The antibody covered a mostly helical surface of the hemerythrin-like protein PA1673 from Rhodospirillales, where exposed leucines and valines lay among charged side chains, next to the target's N-terminal loop. All structures here were computed, and every verdict on binding was a prediction drawn from a modeled interface, with nothing measured.

Target sequence: MTVIEWSNELKLGVPAMDAEHRHLLKLTNDFLTAARENAAFARLTLILGELIARTRIHFQAEETLLDRAGYPGLAGHRAEHGRLLVEAQRLYERFQTLDAAPEHDDLASRTLTLEAAKFLQRWLVDHILADDRPYRPYVSHLT

Starting antibody Fv: VH: QVQLVQSGAEVKKPGASVKVSCKAFGYTFTDYFIHWVRQAPGQGLEWVGWISPDFGVPNYAQKFQGRVTMTRDTSISTAYMELSRLRSDDTAVYYCAREEFLYDTLDIWGQGTMVTVSS VL: DIQMTQSPSSVSASVGDRVTIACRASESISRWLNWYQQRPGKAPQLLIYAAFRLQSGVPSRFSGSGSGTDFTLTINSLQPEDFATYYCQQNDRMRVTFGGGTKLEIK

Predicted starting complex, target first:
């Protein structure tokens, strides 16, 4: 597993959103780095919880921006945000359950960690490139 | 240049085991998963499993659970797949493939290793 | 596991034709679908990823579309090198399933 580097392909050109995407990327990379270094499972659970909390805040701010901009795809964008958060929350609950067990299988915890890493890498990058880029024309003049 | 180079063809009898190697070149071996995919003569692609070279943790297709072992040696950038208790329907070309991490695609494939199981 | 159904299993076409190949997932896989091309005697090669994105070096006559359960690969203006077998593949984070393949033959 490797970290996800910020690049011009991830940049939307909307400074507030770009700053938030950088912050989410940093938290994602904190998780990936901790996982690669075989950090305590409780630490992985904490990072994932913080990432989800920051993601909820970001999605709310983004939806507010898109509403003010009159983005015609807002309803679809909200729906995609909801699906991503439901999936992330289910993953986090599995982390919490495993972390709370008196003893847990090292293979089970490492496998769940790899699943989370693959989910985080995919959703963050694809969400920015597939779901967020289409709204650029509607918001680029509101800064 | 990025590539995967596999070991040569194998002929085995039923009940034996085979171990196929896959050596990586031109990239950081531990950064990408290695998948194994097989193709019987005239048939489609069948996923066997993957291994995380960094973690050393494999994940097997249920059909192969209990018969397949995937390992790696990070010092020589090489992945291995061992299939035991071979039978004639294990005759296939066995490919290794690298998983590109952003979209989980199999972007680089080895040349394939023909494994023939016959009495 | 998620089942992937490809159709047709084979198709005959002429150079210059337009061909469409279908792939259906047994449950929603969002856009997590890849297409591979396999020429006779060769390893598969990645063609399209994330349902519609072309791999580097793939000609623009190839395109992909779909989301959820129904996906298509389209080849516009077939060339002689396009006669091959095509596979769809879902990648549900931890497990992989391939479609049965579609053999594209010259008429």
């Amino acid at each position: 597993m490797t970290v996800i580097e910020w690049s011009n392909e991830l940049k939307l050109g909307v400074p507030a959103m770009d700053a938030e995407h950088r912050h989410l990327l940093k938290l994602t990379n904190d998780f990936l780095t901790a996982a690669r270094e075989n950090a305590a499972f409780a630490r992985l659970t904490l990072i994932l919880g913080e990432l989800i909390a920051r993601t909820r805040i970001h999605f709310q701010a983004e939806e507010t921006l898109l509403d003010r901009a009159g983005y015609p795809g807002l309803a679809g964008h909200r729906a995609e945000h909801g699906r991503l958060l439901v999936e992330a929350q289910r993953l986090y609950e599995r982390f919490q359950t495993l972390d709370a067990a008196p003893e847990h299988d090292d293979l089970a915890s490492r496998t769940l960690t790899l699943e989370a890493a693959k989910f985080l890498q995919r959703w963050l990058v694809d969400h920015i490139l597939a779901d967020d880029r289409p709204y650029r024309p509607y918001v680029s003049h509101l800064t | 240049q990025v590539q995967l180079v596999q070991s040569g063809a194998e002929v085995k009898k039923p009940g034996a085991s085979v171990k196929v190697s896959c050596k990586a070149f031109g990239y950081t071996f531990t950064d990408y998963f290695i998948h194994w995919v097989r193709q019987a003569p005239g048939q489609g692609l069948e996923w066997v499993g993957w291994i995380s070279p960094d973690f050393g943790v494999p994940n097997y297709a249920q059909k192969f659970q209990g018969r397949v072992t995937m390992t790696r040696d990070t010092s020589i950038s090489t992945a291995y797949m061992e299939l035991s208790r071979l039978r004639s329907d294990d005759t296939a070309v066995y490919y290794c493939a690298r998983e590109e991490f952003l979209y989980d695609t199999l972007d680089i494939w080895g040349q394939g290793t023909m494994v023939t199981v016959s009495s | 596991d998620i089942q992937m159904t490809q159709s047709p299993s084979s198709v005959s076409a002429s150079v210059g034709d337009r061909v469409t190949i279908a792939c259906r997932a047994s449950e929603s896989i969002s856009r997590w679908l890849n297409w591979y091309q396999q020429r006779p005697g060769k390893a598969p090669q990645l063609l399209i990823y994330a349902a519609f994105r072309l791999q580097s070096g793939v000609p623009s006559r190839f395109s992909g579309s779909g989301s959820g359960t129904d996906f298509t690969l389209t080849i516009n203006s077939l060339q002689p090198e396009d006669f091959a077998t095509y596979y769809c593949q879902q990648n549900d984070r931890m497990r992989v399933t391939f479609g049965g393949g579609t053999k594209l033959e010259i008429k």

Residues were numbered sequentially along each chain, not by an antibody scheme. Each round edited the best design so far, called the incumbent, and was compared with it.

Round 1 made the heavy-chain edit F33A in CDR-H1, where Phe33 rested against target Leu114 and Lys118. The variant ranked far worse and could not be placed reliably on the target. A methyl group probably could not replace a ring that covered both a leucine and the hydrocarbon stem of a lysine.

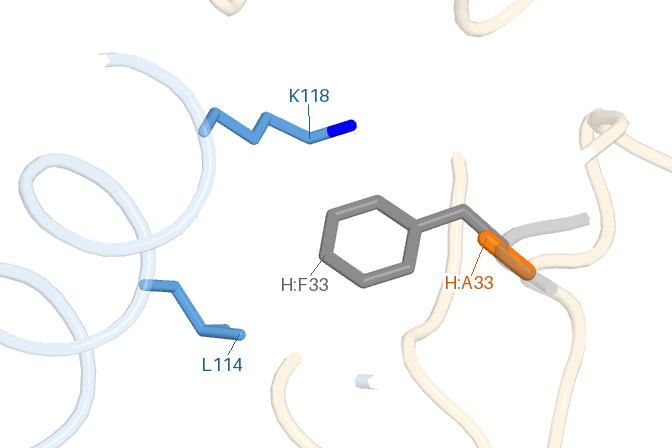
Heavy-chain F33A, with the old side chain in gray, the new one in orange, and target Leu114 and Lys118 in blue. Each close-up shows one of several predicted models, with close polar atoms joined by dashes; the text counts only contacts that most of the models share.

Round 2 combined heavy-chain D54Y + L102Q. Asp54 in CDR-H2 formed a salt bridge with target Arg36, and Leu102 in CDR-H3 touched target Val125. Predicted binding was sharply reduced, and no dependable complex emerged. Losing the charge, making a hydrophobic contact polar, or both could have been responsible.

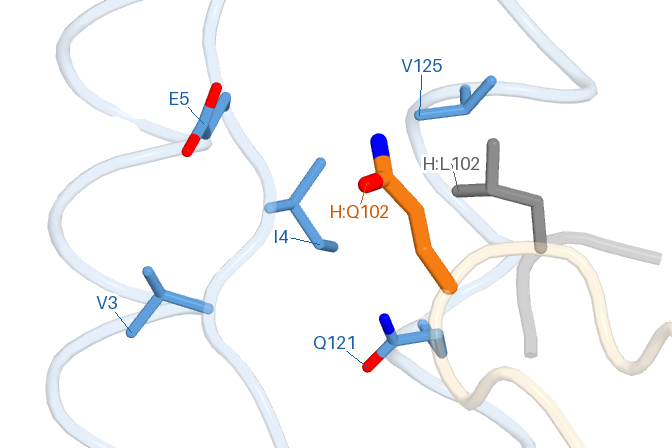
Heavy-chain L102Q near target Val3, Ile4, Gln121 and Val125.

In round 3, heavy-chain V57F enlarged a CDR-H2 residue nestled among target Leu107, Arg110 and Leu114. The edit was predicted to be severely damaging and left the antibody's position uncertain. A space suited to valine may have had no room for a ring, however hydrophobic.

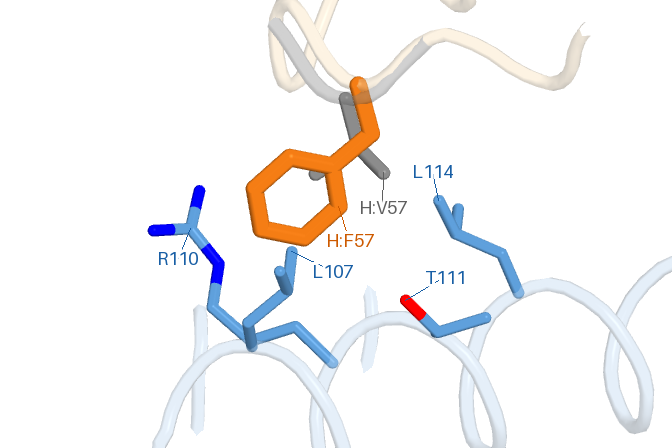
Heavy-chain V57F beside target Leu107, Arg110, Thr111 and Leu114.

Round 4 tried heavy-chain D31Y in CDR-H1, where Asp31 touched target Thr2 and paired with target Arg36. Predicted binding was essentially unchanged, so the edit was not kept. Tyrosine retained the Thr2 contact without the salt bridge, suggesting that the bridge was dispensable or that the ring made up for it.

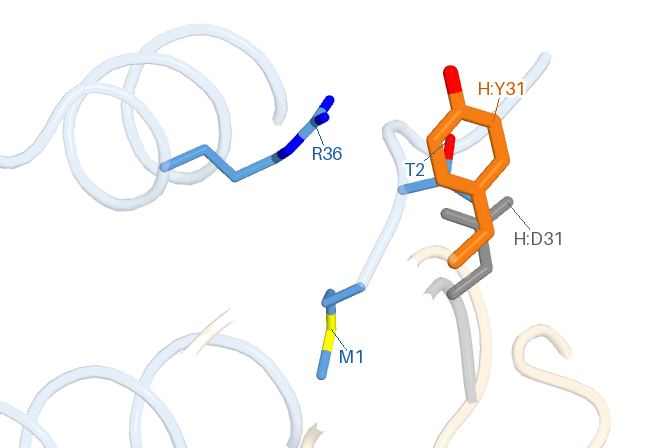
Heavy-chain D31Y with target Met1, Thr2 and Arg36.

Round 5 introduced heavy-chain Y103L, replacing a CDR-H3 tyrosine that lay against target Asp126. This was expected to hurt badly. No trustworthy arrangement was available to explain why, though a shorter, branched side chain may have lacked the reach and flat face of the ring.

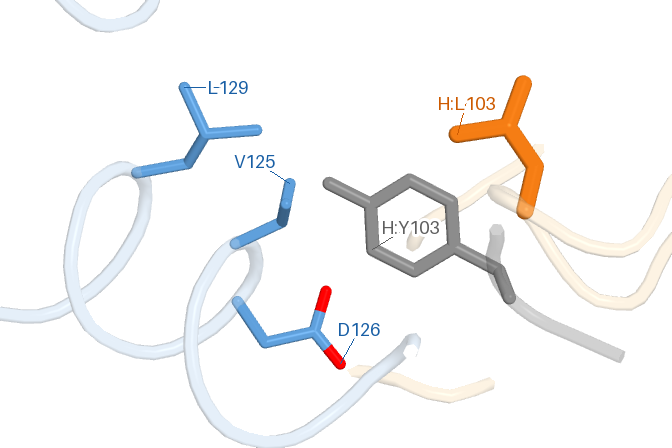
Heavy-chain Y103L near target Val125, Asp126 and Leu129.

Round 6 moved to CDR-L3 with light-chain N91H, at a residue joined to target Arg122 by a backbone hydrogen bond. The edit was predicted to be neutral, and the starting design remained the incumbent. Histidine kept the bond, as might be expected of a backbone interaction, while heavy-chain Phe101 picked up a contact with target Lys118.

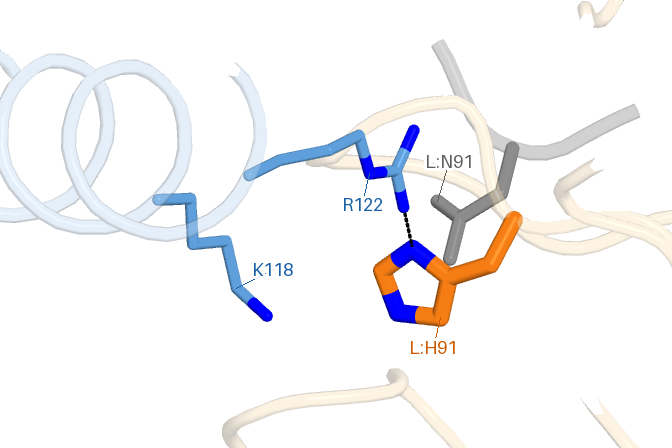
Light-chain N91H with target Lys118 and Arg122.

Round 7 returned to the tyrosine beside target Asp126 with heavy-chain Y103W. The variant ranked better and became the incumbent. Tryptophan settled against target Val125 and Leu129, and light-chain Arg93 gained contacts with target Lys118 and Arg122. Given the result with leucine, hydrophobicity alone seemed insufficient here; the broad indole ring probably reached nonpolar surface that smaller residues could not.

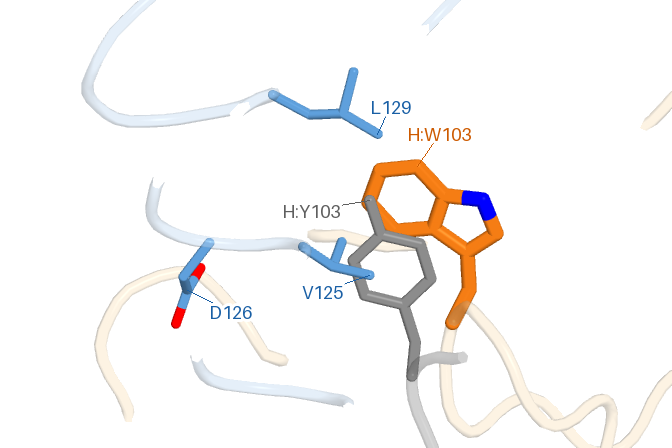
Heavy-chain Y103W near target Val125, Asp126 and Leu129.

Round 8 tested heavy-chain D54N. In the new incumbent, Asp54 only grazed target Met1 and Arg36. The edit was predicted to be strongly deleterious, with no settled placement of the antibody. Such faint contacts did not explain the loss. Because asparagine has nearly the same shape, the negative charge may have mattered, either in attracting Arg36 or in organizing the loop.

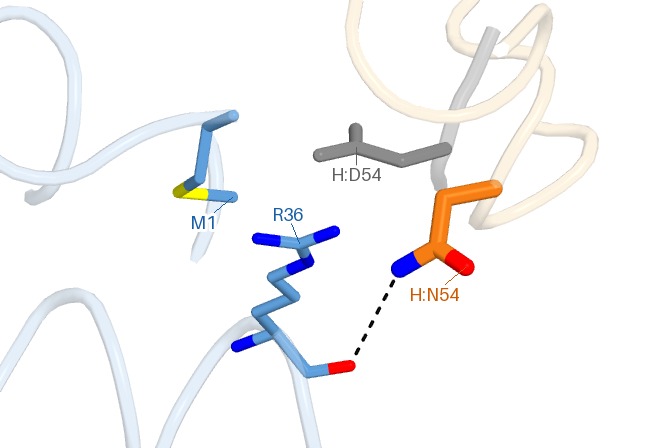
Heavy-chain D54N beside target Met1 and Arg36.

In round 9, light-chain S30R changed a CDR-L1 serine that had no consistent contact with the target. It ranked about level with the incumbent and was set aside. Arginine formed salt bridges with target Glu80, Asp126 and Asp131, but it also approached the positive target Arg83, and light-chain Arg93 lost its bridge to target Glu87. The gains and costs plausibly canceled.

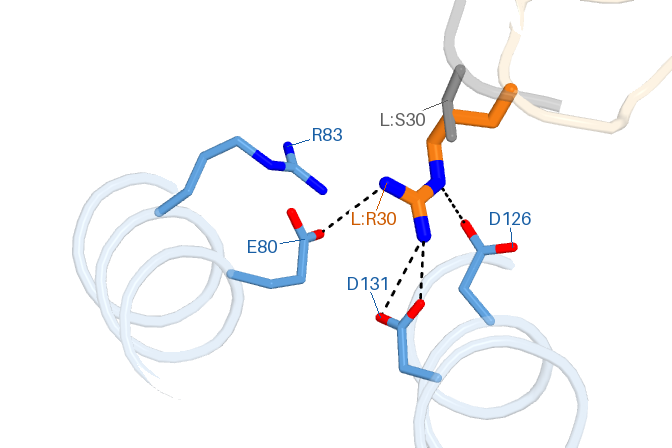
Light-chain S30R among target Glu80, Arg83, Asp126 and Asp131.

Round 10 paired heavy-chain F55R + light-chain R53W. Phe55 in CDR-H2 contacted target Met1, Ala35, Thr113 and Leu114, whereas Arg53 in CDR-L2 merely brushed target Leu129. The pair ranked far worse and yielded no convincing complex. Exchanging a well-packed ring for a positive charge near target Arg36 and Arg110 was a plausible cause, but neither edit was tested alone.

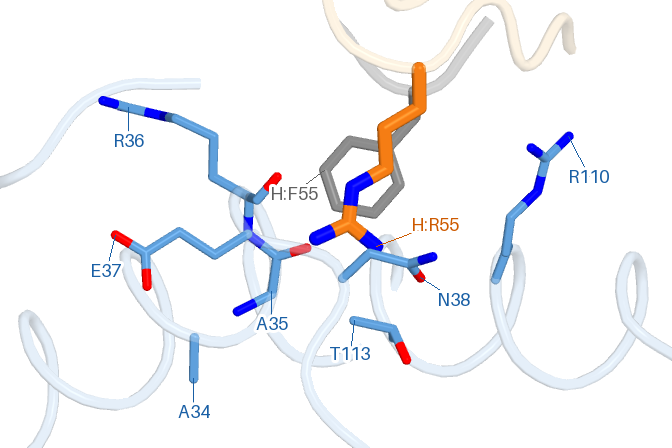
Heavy-chain F55R, overlaid on the earlier design's pose, near target Ala35, Arg36, Arg110 and Thr113.

Round 11 made light-chain W32Y in CDR-L1. Trp32 lay against target Arg122 and Asp126 and hydrogen-bonded to the latter. The edit was predicted to be tolerated, without gain, and the incumbent stood. Tyrosine kept only Arg122, and heavy-chain Phe101 lost a backbone hydrogen bond to target Gln121. New packing of heavy-chain Trp103 against Asp126 and heavy-chain Asp104 against Arg122 may have compensated.

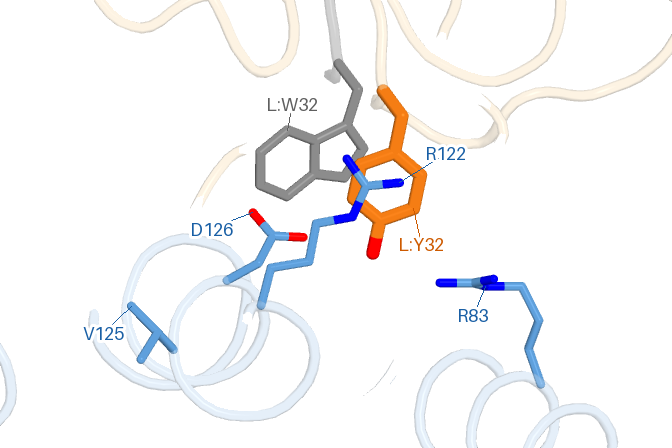
Light-chain W32Y with target Arg83, Arg122, Val125 and Asp126.

Round 12 tried heavy-chain D31S. At this stage Asp31 touched target Thr2 and shared a backbone-to-backbone hydrogen bond with target Met1. Predicted binding was reduced. Serine lost the bond and scarcely reached Thr2. Since tyrosine had been tolerated earlier, enough bulk to meet Thr2 appeared to matter more than charge.

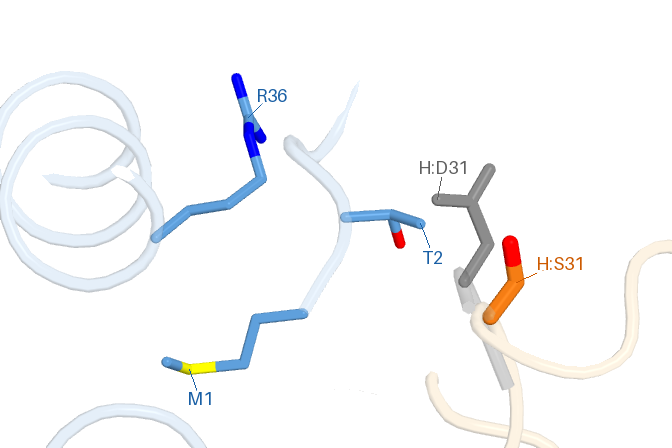
Heavy-chain D31S with target Met1, Thr2 and Arg36.

In round 13, heavy-chain S52F replaced a small CDR-H2 residue that touched target Leu114. The edit was predicted to be advantageous and was carried forward with Y103W. Phenylalanine spanned target Leu114 and Met1, while neighboring heavy-chain Phe55 gave up target Met1 and Thr113. Unlike heavy-chain position 57, this site apparently had room for a ring to bury more nonpolar surface.

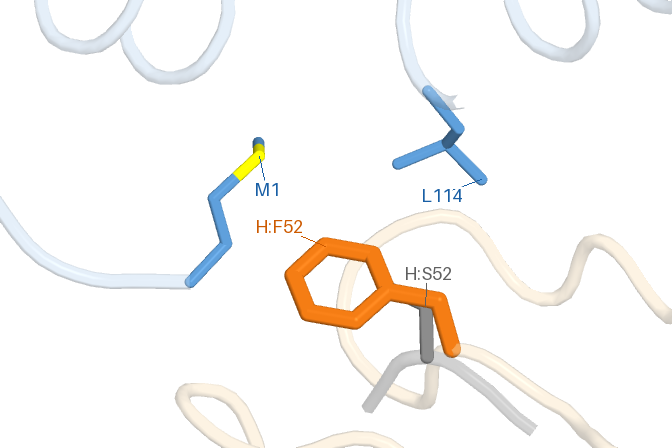
Heavy-chain S52F beside target Met1 and Leu114.

Round 14 combined light-chain W32Y + N91D. Trp32 contacted target Arg122 and Asp126, and Asn91 made its backbone hydrogen bond to Arg122. Predicted binding was improved, and both edits entered the incumbent. Tyr32 rested on Arg122 and Asp91 kept the bond. Heavy-chain Phe55, Leu102 and Trp103 gained contacts with target Met1, Ile4 and Asp126, respectively. Phe55 also left target Ala35, and heavy-chain Asp31 and Asp54 lost their salt bridges to target Arg36, which had come and gone between designs.

An acid near target Lys118 and Arg122 could have improved the electrostatic fit. However, W32Y had been neutral only in an earlier incumbent and N91D was never tried alone, so the credit belonged to the pair.

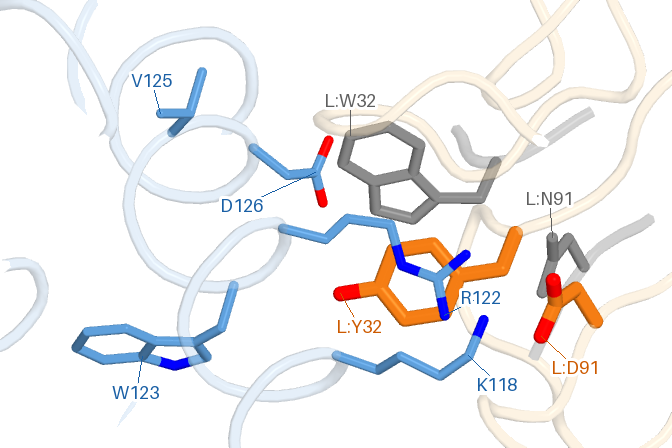
Light-chain W32Y + N91D near target Lys118, Arg122, Trp123 and Asp126.

Round 15 applied light-chain D91Q to the aspartate whose backbone bonded to target Arg122. The variant ranked worse. The bond survived, and heavy-chain CDR-H3 even added contacts with target Ala117 and Gln121 and a salt bridge to target Lys118, so the contacts did not account for the decline. With neutral asparagine and histidine having ranked alike, the result suggested a preference for negative charge, although glutamine's length could also have contributed.

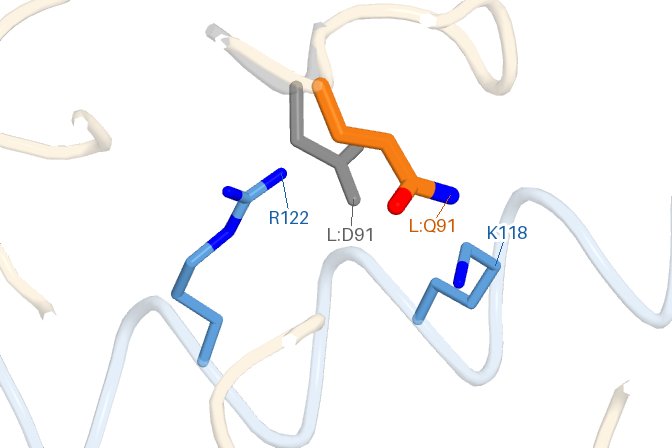
Light-chain D91Q with target Lys118 and Arg122.

Round 16 tested heavy-chain F55L, where the ring now touched target Met1, Arg110 and Leu114. The edit was predicted to be highly deleterious and was dropped. Leucine held Arg110 and Leu114 but missed Met1, and heavy-chain Val57 lost Arg110. New interactions of heavy-chain Asp104 and light-chain Met94 with target Lys118 did not offset this. The ring probably both covered the target and supported the surrounding CDR-H2 packing.

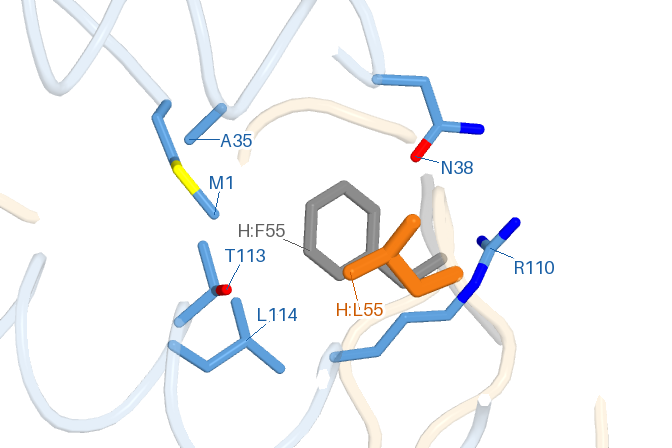
Heavy-chain F55L near target Met1, Ala35, Arg110, Thr113 and Leu114.

The best design overall came from round 14 and carried heavy-chain S52F + Y103W and light-chain W32Y + N91D. It ranked far better than the starting antibody, and its interface was modeled with confidence.

Final antibody Fv: VH: QVQLVQSGAEVKKPGASVKVSCKAFGYTFTDYFIHWVRQAPGQGLEWVGWIFPDFGVPNYAQKFQGRVTMTRDTSISTAYMELSRLRSDDTAVYYCAREEFLWDTLDIWGQGTMVTVSS VL: DIQMTQSPSSVSASVGDRVTIACRASESISRYLNWYQQRPGKAPQLLIYAAFRLQSGVPSRFSGSGSGTDFTLTINSLQPEDFATYYCQQDDRMRVTFGGGTKLEIK

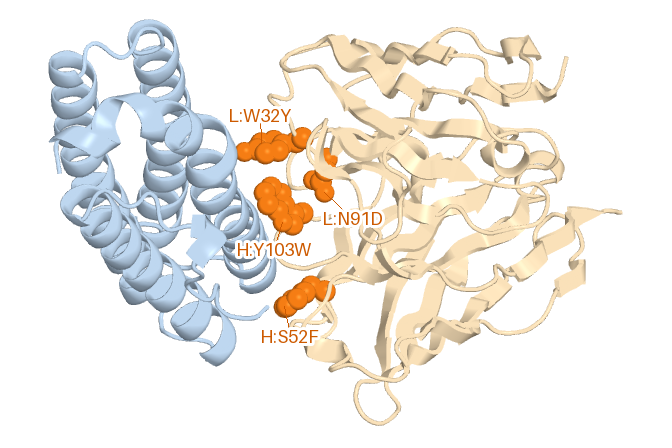
The whole final complex, with the target in pale blue, the antibody in pale orange, and side chains that differ from the start as orange spheres.

Taken together, the predictions favored an aromatic cluster around target Leu114, extending to Met1 and Lys118. It consisted of heavy-chain Phe33, Trp50, Phe52 and Phe55, with a compact Val57 alongside. They also favored a large aromatic residue at heavy-chain 103 over target Val125 and Leu129, the light-chain pair of Tyr32 and Asp91 at target Arg122, aspartate at heavy-chain 54, and enough bulk at heavy-chain 31 to reach target Thr2. Salt bridges from heavy-chain Glu99 and Asp104 to target Lys118 and Arg122, and from light-chain Arg31 and Arg93 to the target's acidic residues, framed the interface, though these positions, like Trp50, were never edited.

The predictions argued against replacing the rings at heavy-chain 33, 55 or 103 with smaller aliphatic side chains, putting a ring at heavy-chain 57, shrinking heavy-chain 31 to serine, or exchanging the acids at heavy-chain 54 and light-chain 91 for amides. On this surface, added salt bridges alone brought no expected gain, whereas larger rings did where there appeared to be room for them.